# Changing a minibinder against a DUF493 domain-containing protein

A phenylalanine near the C-terminus stands out at this site on the target, a DUF493 domain-containing protein from an uncultured Victivallis species. It sits in a loop, and the middle helix of a 66-residue, three-helix minibinder rests against it.

Target sequence: MSEEPMKIRGEELKFPVDWEYRIIVDAAREENVRKEVEGCLRSHGISPTIHEGLHSGGGKYRTLKVPVTLLDRGMMDSLSADLAKIEGVKFLL

Starting binder: PPPSEPLLAYVRAAGKTNKKEFIRYLRKQIQKLERLIKEVDGDIRKELEQALKILKEVLKEEEESN

Structure prediction before any mutation:
């Protein structure tokens, strides 16, 4: 059995790092958000992989899971900022 | 599959450049997350509540450092 998940103490990320974005989106806008995310990933040199995650109980929201390998801090910061401003994204985890 | 590990790593990396701006960022994200949690249920809500807990713990740690 593995140990507790990584603690939130001041440990620094070591790049490259495998990361899975969890993007909460309006279900009605999912297709457009998916296209925007793909474009965003390609602009950063990433071959897009987007998985459908959890749904809200009423179906209003969806989670897109986007695994990426982040090469450095600059890539992480710019990609996260670009993803967060896509119309229809309610929250980026 | 540990869903919280990528979130934790992201939050810690985001906070390394400017403590004051990071605290402001965390507070904004916490407010946004608290509002969203009220609109969801089921497994999405549980995932968001875990993320909220992590953000609050990071915020507390940042406010208590120095």

At the start, binder helix 1 lies against target M6, I8, L13, W19 and M76. Helix 2 covers the phenylalanine, target F91, and extends to target Y61, while helix 3 meets target R22, I24, L93 and the stretch from L54 to S56. Nothing here is measured in a lab: structures and effects alike are computed predictions. Each mutant is made from, and compared with, the best binder so far, called the incumbent. Mutations are always in the binder, and target residues are marked as such.

Mutant 1. Q29S and L36E both alter helix 2, where Q29 rests on target F91 and L36 sits among target I24, Y61 and K90. The pair is expected to reduce affinity and is dropped. No reliable bound arrangement emerges. Putting a carboxylate in a largely nonpolar spot is a plausible cause, although the shorter serine may also leave target F91 less covered.

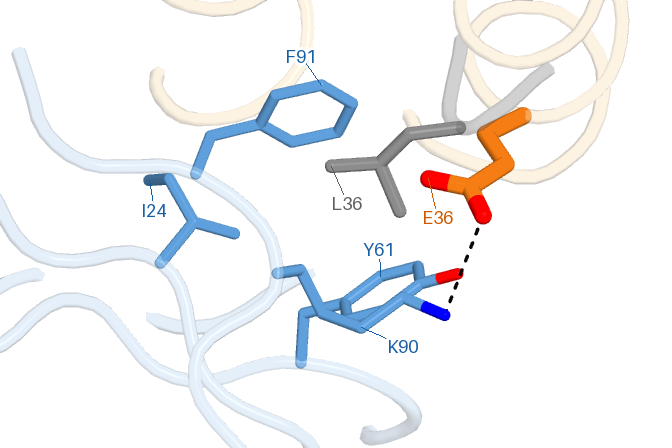
L36E beside target I24, Y61, K90 and F91, with the old side chain in gray, the new one in orange and target residues in blue. These views use one predicted model apiece and draw its polar contacts as dashes; the text follows the consensus of the predictions, so the two can differ.

Mutant 2. L48K puts lysine in place of a helix 3 leucine that touches target I24 and L93. Predicted affinity falls, so the starting design stays. The mutant cannot be placed on the target with confidence, probably because a charged amine is costly to bury between aliphatic side chains.

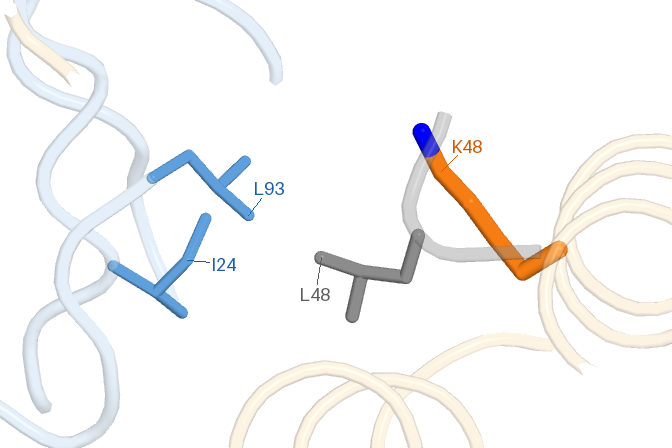
L48K, overlaid on the earlier pose, with target I24 and L93.

Mutant 3. A9E changes a helix 1 alanine that grazes target L13, and K16Q changes a loop lysine with no lasting target contact. Together they are expected to reduce affinity, and neither is kept. The binding mode becomes uncertain. Position 9 is the likelier source, since glutamate adds bulk and charge beside a leucine, but the two mutations are not separated.

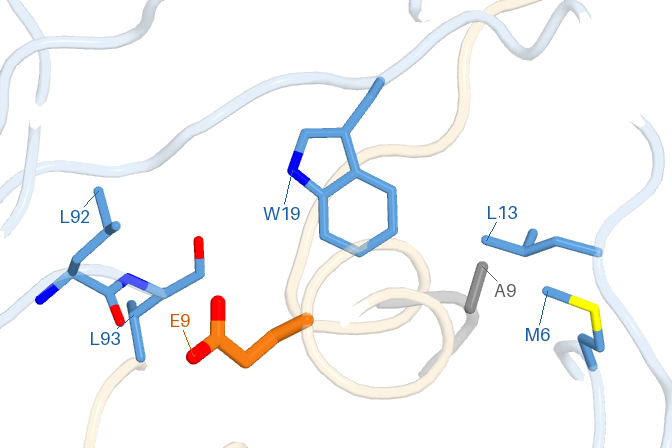
A9E, overlaid on the earlier pose, with target M6, L13, W19, L92 and L93.

Mutant 4. A14L enlarges a helix 1 residue that just reaches target R73 and M76, while L36Y replaces the leucine lying against target I24, Y61 and K90. Affinity is expected to stay about the same, and the incumbent stands. L14 remains peripheral, and Y36 keeps target Y61 and K90 but not I24. Elsewhere, V40 gains target S56 and E47 forms a salt bridge with target K65, while L48 leaves target L93. These gains and losses may cancel.

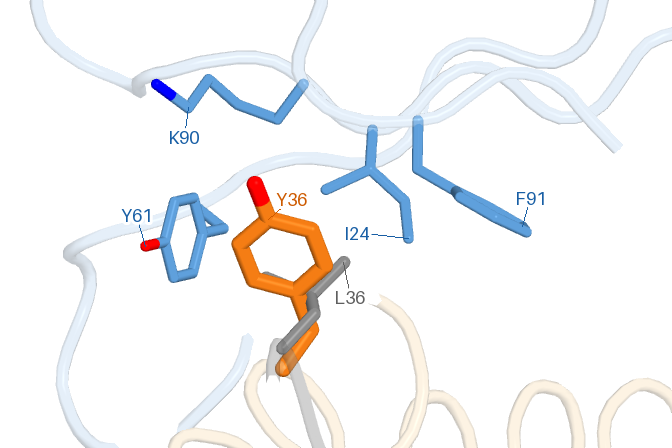
L36Y with target I24, Y61, K90 and F91.

Mutant 5. L7M alters a helix 1 leucine at the edge of target W19, and Q29H alters the glutamine on target F91. Predicted affinity is essentially unchanged, so neither is adopted. The binder shifts, leaving M7 without a steady partner and H29 still against target F91. A histidine ring can apparently cover this phenylalanine much as glutamine does.

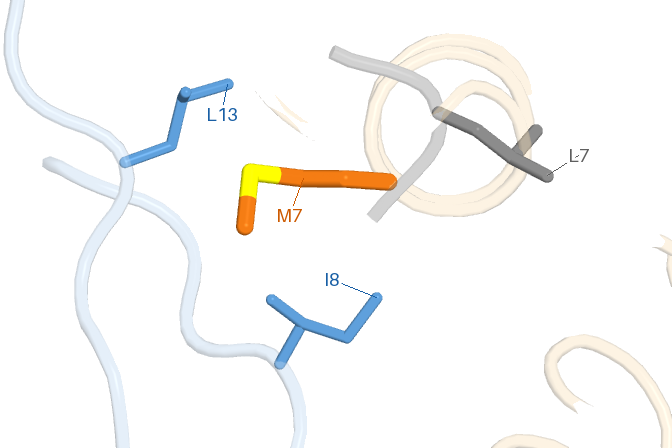
L7M with target I8 and L13, the old binder overlaid on the new pose.

Mutant 6. L36A trims the leucine that meets target I24, Y61 and K90. E39K reverses the charge of a helix 2 glutamate that forms a salt bridge with target K60 and both touches and hydrogen-bonds to target Y61. The combination is expected to reduce affinity and is discarded. No dependable pose results. Lost nonpolar surface, repulsion from target K60, or both could be responsible.

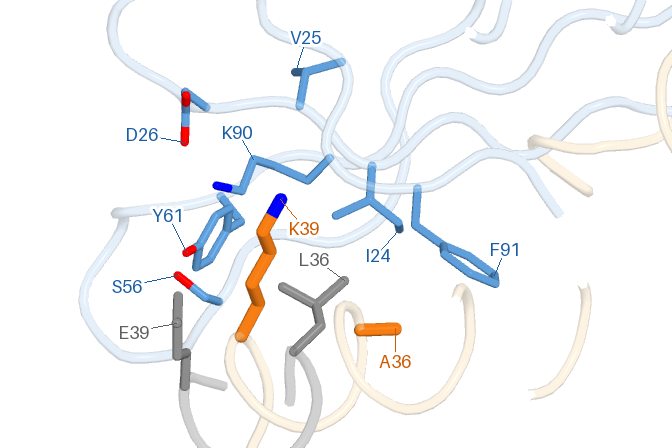
L36A and E39K, overlaid on the earlier pose, with target residues including I24, Y61, K90 and F91.

Mutant 7. K32F swaps a helix 2 lysine lying on target F91 for an aromatic residue. This mutation is expected to reduce affinity, and lysine stays. Pairing two rings can look attractive, but the complex is too uncertain to show any stacking. Perhaps the flexible methylene chain of lysine fits where a rigid ring does not.

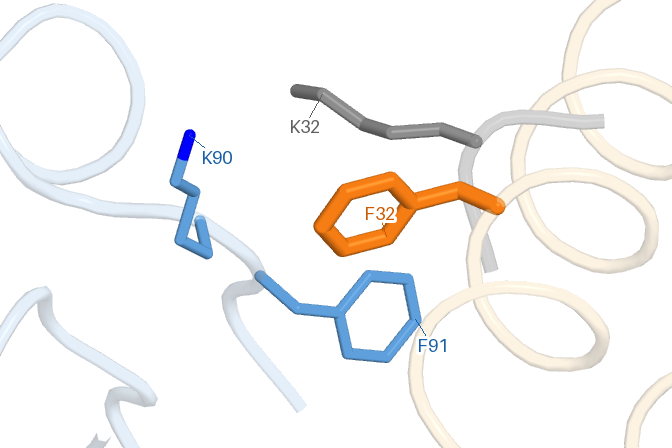
K32F with target K90 and F91.

Mutant 8. P6A and A14R both fall in helix 1, where P6 touches target W19 and A14 only brushes target R73 and M76. They are expected to enhance affinity, and this mutant becomes the incumbent. In a shifted pose, A6 has no steady contact, and R14 makes a backbone hydrogen bond to target R73. E61 picks up target I8, while L48 loses target I24. The new bond may help, as may releasing the backbone constraint of proline, so neither mutation can be credited alone.

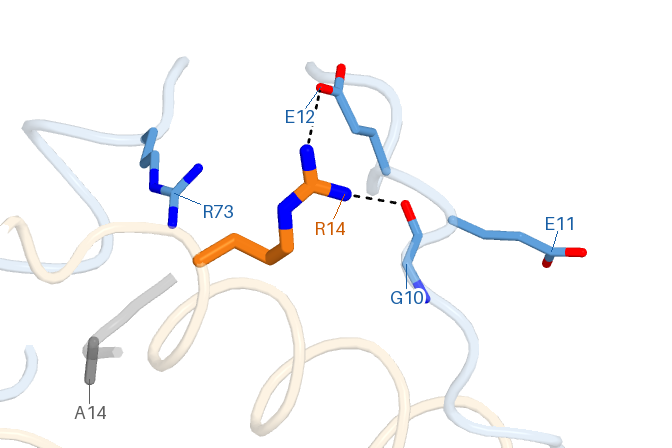
A14R with target G10, E11, E12 and R73, the old binder overlaid on the new pose.

Mutant 9. A13S adds a hydroxyl to a helix 1 alanine that now only skims target R73. The change is expected to enhance affinity and is carried forward. S13 hydrogen-bonds to the backbone of target L13, nestles against target L13 and M76, and makes a backbone hydrogen bond to target R73. The binder moves again: A9 reaches target E12, Y10 gains target L13 and a bond to the target L93 backbone, and V58 and E61 leave target I8. Serine seems to satisfy a main-chain polar group while adding very little bulk.

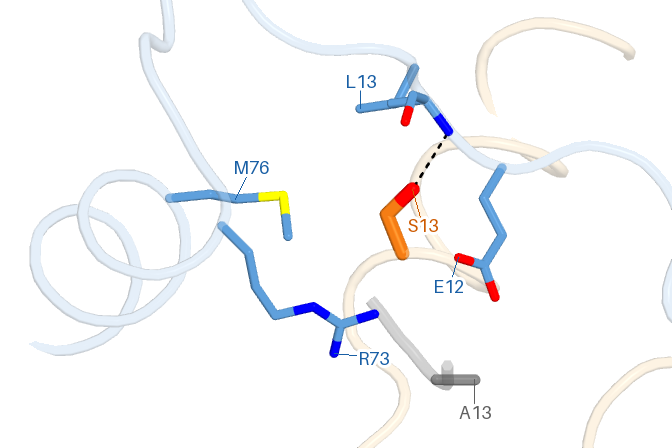
A13S with target E12, L13, R73 and M76, the old binder overlaid on the new pose.

Mutant 10. S13Y replaces that serine, held among target L13, R73 and M76, and D41Q replaces a loop aspartate that hydrogen-bonds with target S56 and G57. Expected affinity drops, and both are rejected. Y13 finds no stable contact, and Q41 hardly reaches target G57. As the binder shifts, P3 meets target L13 and V17, while A9 and Y10 lose target L13. Tyrosine is probably too large for the serine's niche, though the lost loop bonds may contribute.

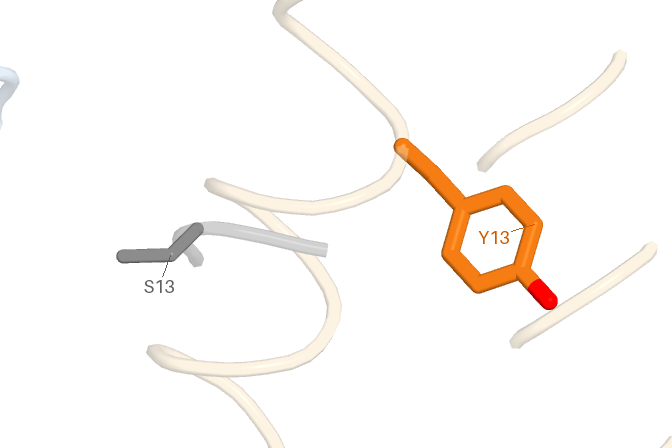
S13Y, the old binder overlaid on the new pose, with no target residue near enough to draw.

Mutant 11. I44M exchanges a helix 3 isoleucine, currently touching target I24 and S56, for methionine. It is expected to enhance affinity and joins the incumbent. M44 lies against target L54, H55, S56, Y61 and R62. Its longer, unbranched side chain likely follows this surface of strand and loop more closely than beta-branched isoleucine can.

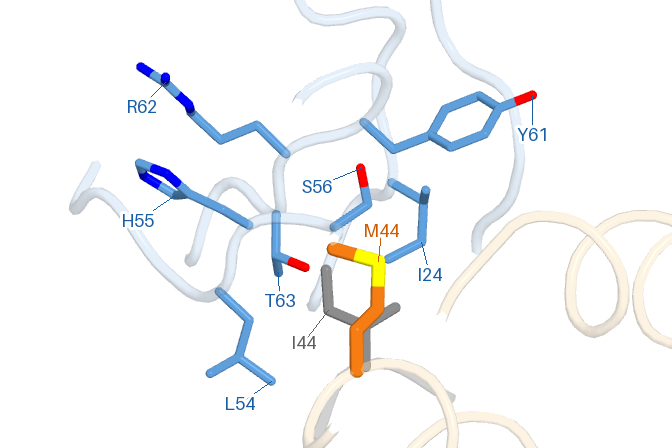
I44M with target I24, L54, H55, S56, Y61, R62 and T63.

Mutant 12. R12K changes a helix 1 arginine resting on target G10, and L48D changes the leucine that is by now back on target I24. This pair is expected to reduce affinity sharply and is set aside. K12 touches target I8 and D48 forms a salt bridge with target R22, but R14 and Y25 lose their hydrogen bonds to the target L93 backbone. Taken with L48K, the result suggests that position 48 suits neither charge, even with a salt bridge available. R12K may share the blame.

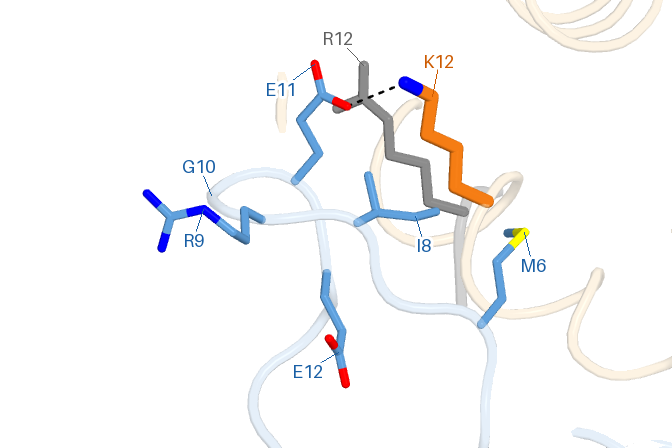
R12K with target M6, I8, R9, G10, E11 and E12.

Mutant 13. K32F again replaces the lysine on target F91, this time alongside E61Q, at a helix 3 position with no persistent target contact. Predicted affinity falls steeply, leaving the incumbent in place. F32 does touch target K90 and F91, and Q61 stays unengaged. However, L7 loses target W19, R14 loses target M76, and Y10 loses its bond to the target L93 backbone. Since K32F alone is unfavorable in mutant 7, it is the likelier cause, perhaps gaining local contact at the expense of helix 1.

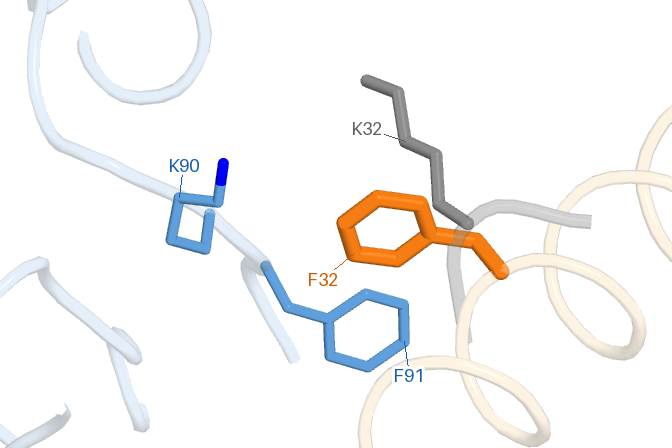
K32F beside target K90 and F91.

Mutant 14. S13N alters the serine bonded to the target L13 backbone, and G15R alters a loop glycine at the fringe of target R73. The two are expected to reduce affinity and are not retained. N13 still touches target L13 and M76, and both new residues make backbone hydrogen bonds to target R73. Yet the bond to target L13 is gone, and Y10 slips off target L13 and Y21. Asparagine may lack the geometry of serine, or the loop may need the flexibility of glycine.

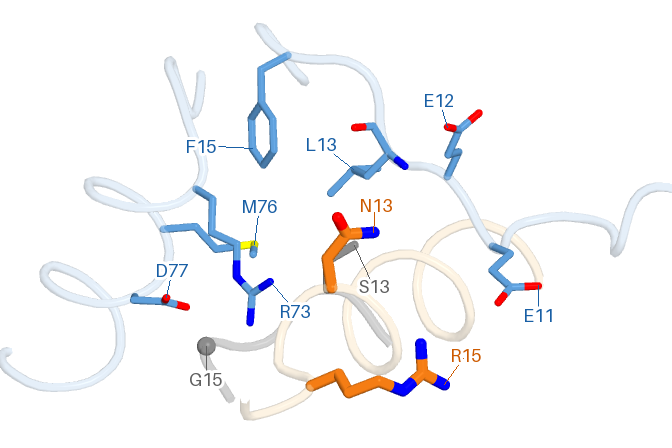
S13N and G15R with target residues including L13, R73, M76 and D77.

Mutant 15. A9L enlarges the alanine now set against target E12 and L13, while E62D shortens a helix 3 residue with no regular target partner. A large reduction in affinity is expected, so the incumbent remains. L9 reaches target L13 and W19, and D62 stays out of contact. The pose changes, breaking hydrogen bonds from Y10 to target S80 and L93 and from S13 to target L13. As with A9E, extra bulk may keep helix 1 from seating closely, although neither mutation is tested alone.

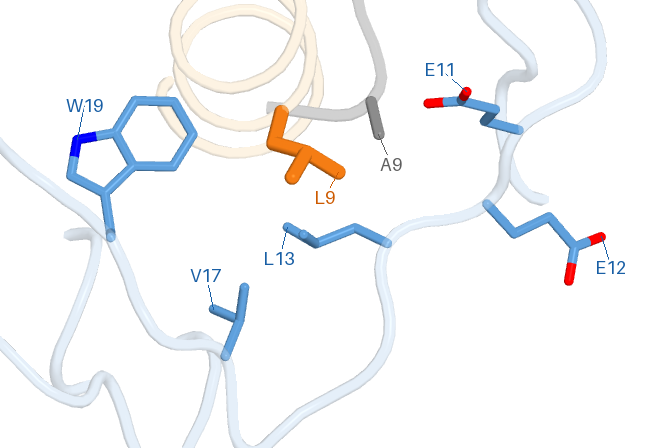
A9L with target E11, E12, L13, V17 and W19.

Mutant 16. R12A removes most of the side chain that lies over target G10. It is expected to reduce affinity, and arginine is kept. A12 has no lasting contact, and helix 1 resettles: A6, L7 and L8 find new partners, but A9 leaves target E12 and L13, and Y10 leaves target W19. The long arginine may help hold the helix in register with this target loop.

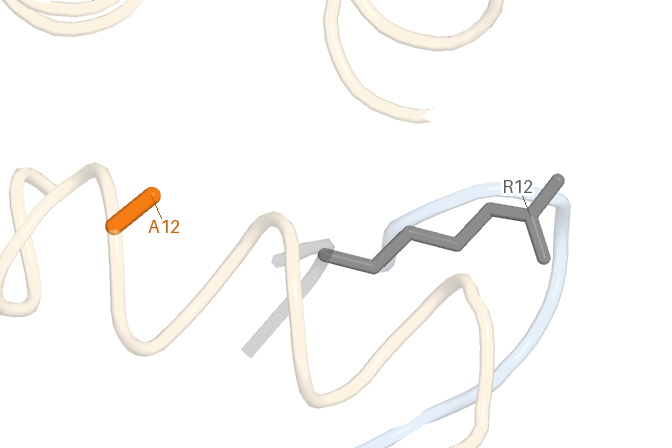
R12A, the old binder overlaid on the new pose, with no target residue within drawing range.

Mutant 17. Y10F removes the hydroxyl from a helix 1 tyrosine that sits among target L13, W19, Y21, M76 and L93 and hydrogen-bonds to target S80 and the L93 backbone. L33V shortens a helix 2 leucine on target F91. Together they are expected to enhance affinity, giving a new incumbent. F10 keeps the same packing partners without the hydrogen bonds, and V33 still touches target F91. Elsewhere, V11 gains target L93, E47 gains target L54, and R12 bonds to the target E11 backbone. The hydroxyl's bonds may not repay the cost of burying it, but the smaller valine could equally improve the fit.

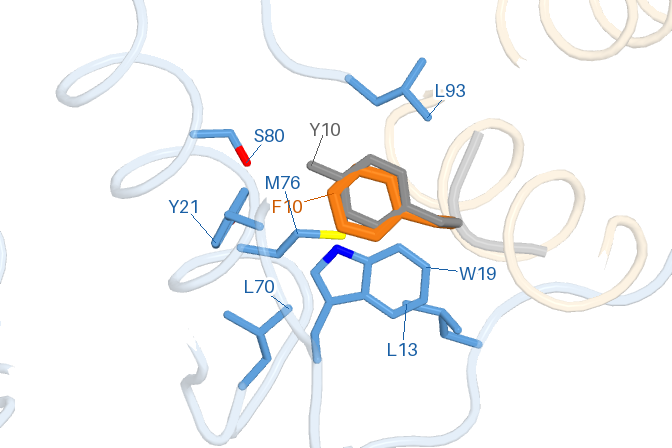
Y10F with target L13, W19, Y21, L70, M76, S80 and L93.

Mutant 18. D41Y replaces the loop aspartate that hydrogen-bonds to the backbone of target G57. It is expected to leave affinity much as it is, and aspartate stays. Y41 leans on target G57 instead of bonding to it, apparently an even trade.

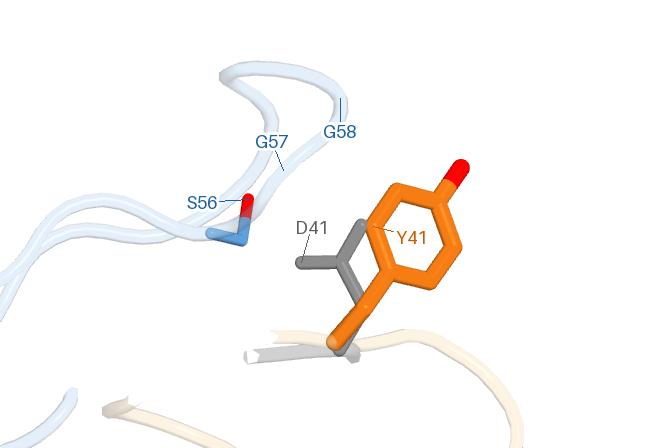
D41Y with target S56, G57 and G58.

The best design overall is mutant 17, which carries P6A, Y10F, A13S, A14R, L33V and I44M. Its interface is predicted with confidence, and its mutations together are expected to enhance affinity greatly over the start.

Final binder: PPPSEALLAFVRSRGKTNKKEFIRYLRKQIQKVERLIKEVDGDMRKELEQALKILKEVLKEEEESN

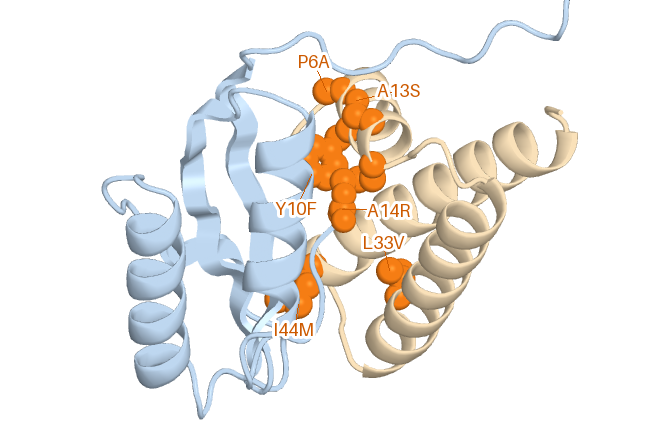
The final complex, with the target in pale blue, the binder in pale orange and the side chains that differ from the start as orange spheres.

On helix 1, the predictions favor an aromatic anchor flanked by small residues. F10 occupies the pocket formed by target L13, W19, Y21, M76 and L93. Alanine at 9 appears to allow a close approach, and serine at 13 bonds to the target L13 backbone. Arginine at 12 lies along target G10 and E11, while arginine at 14 forms a salt bridge with target D77 and, like Y25 of helix 2, bonds to the target L93 backbone.

On helices 2 and 3, they favor covering target F91 with Q29, K32, V33 and a sizeable hydrophobic residue at 36, with glutamate at 39 facing target K60 and Y61. Position 44 suits a long, flexible methionine, and position 48 a nonpolar side chain against target I24, next to the salt bridge from E47 to target R22. Of the adopted mutations, only A13S and I44M show a predicted benefit on their own.

The predictions argue most directly against lysine at 48, phenylalanine at 32 and alanine at 12. Paired mutations also caution against larger residues at 9 and 13, aspartate at 48, and a small or charged residue at 36. A new salt bridge or ring contact seems to be of little use here when it comes with lost hydrogen bonds to the target backbone.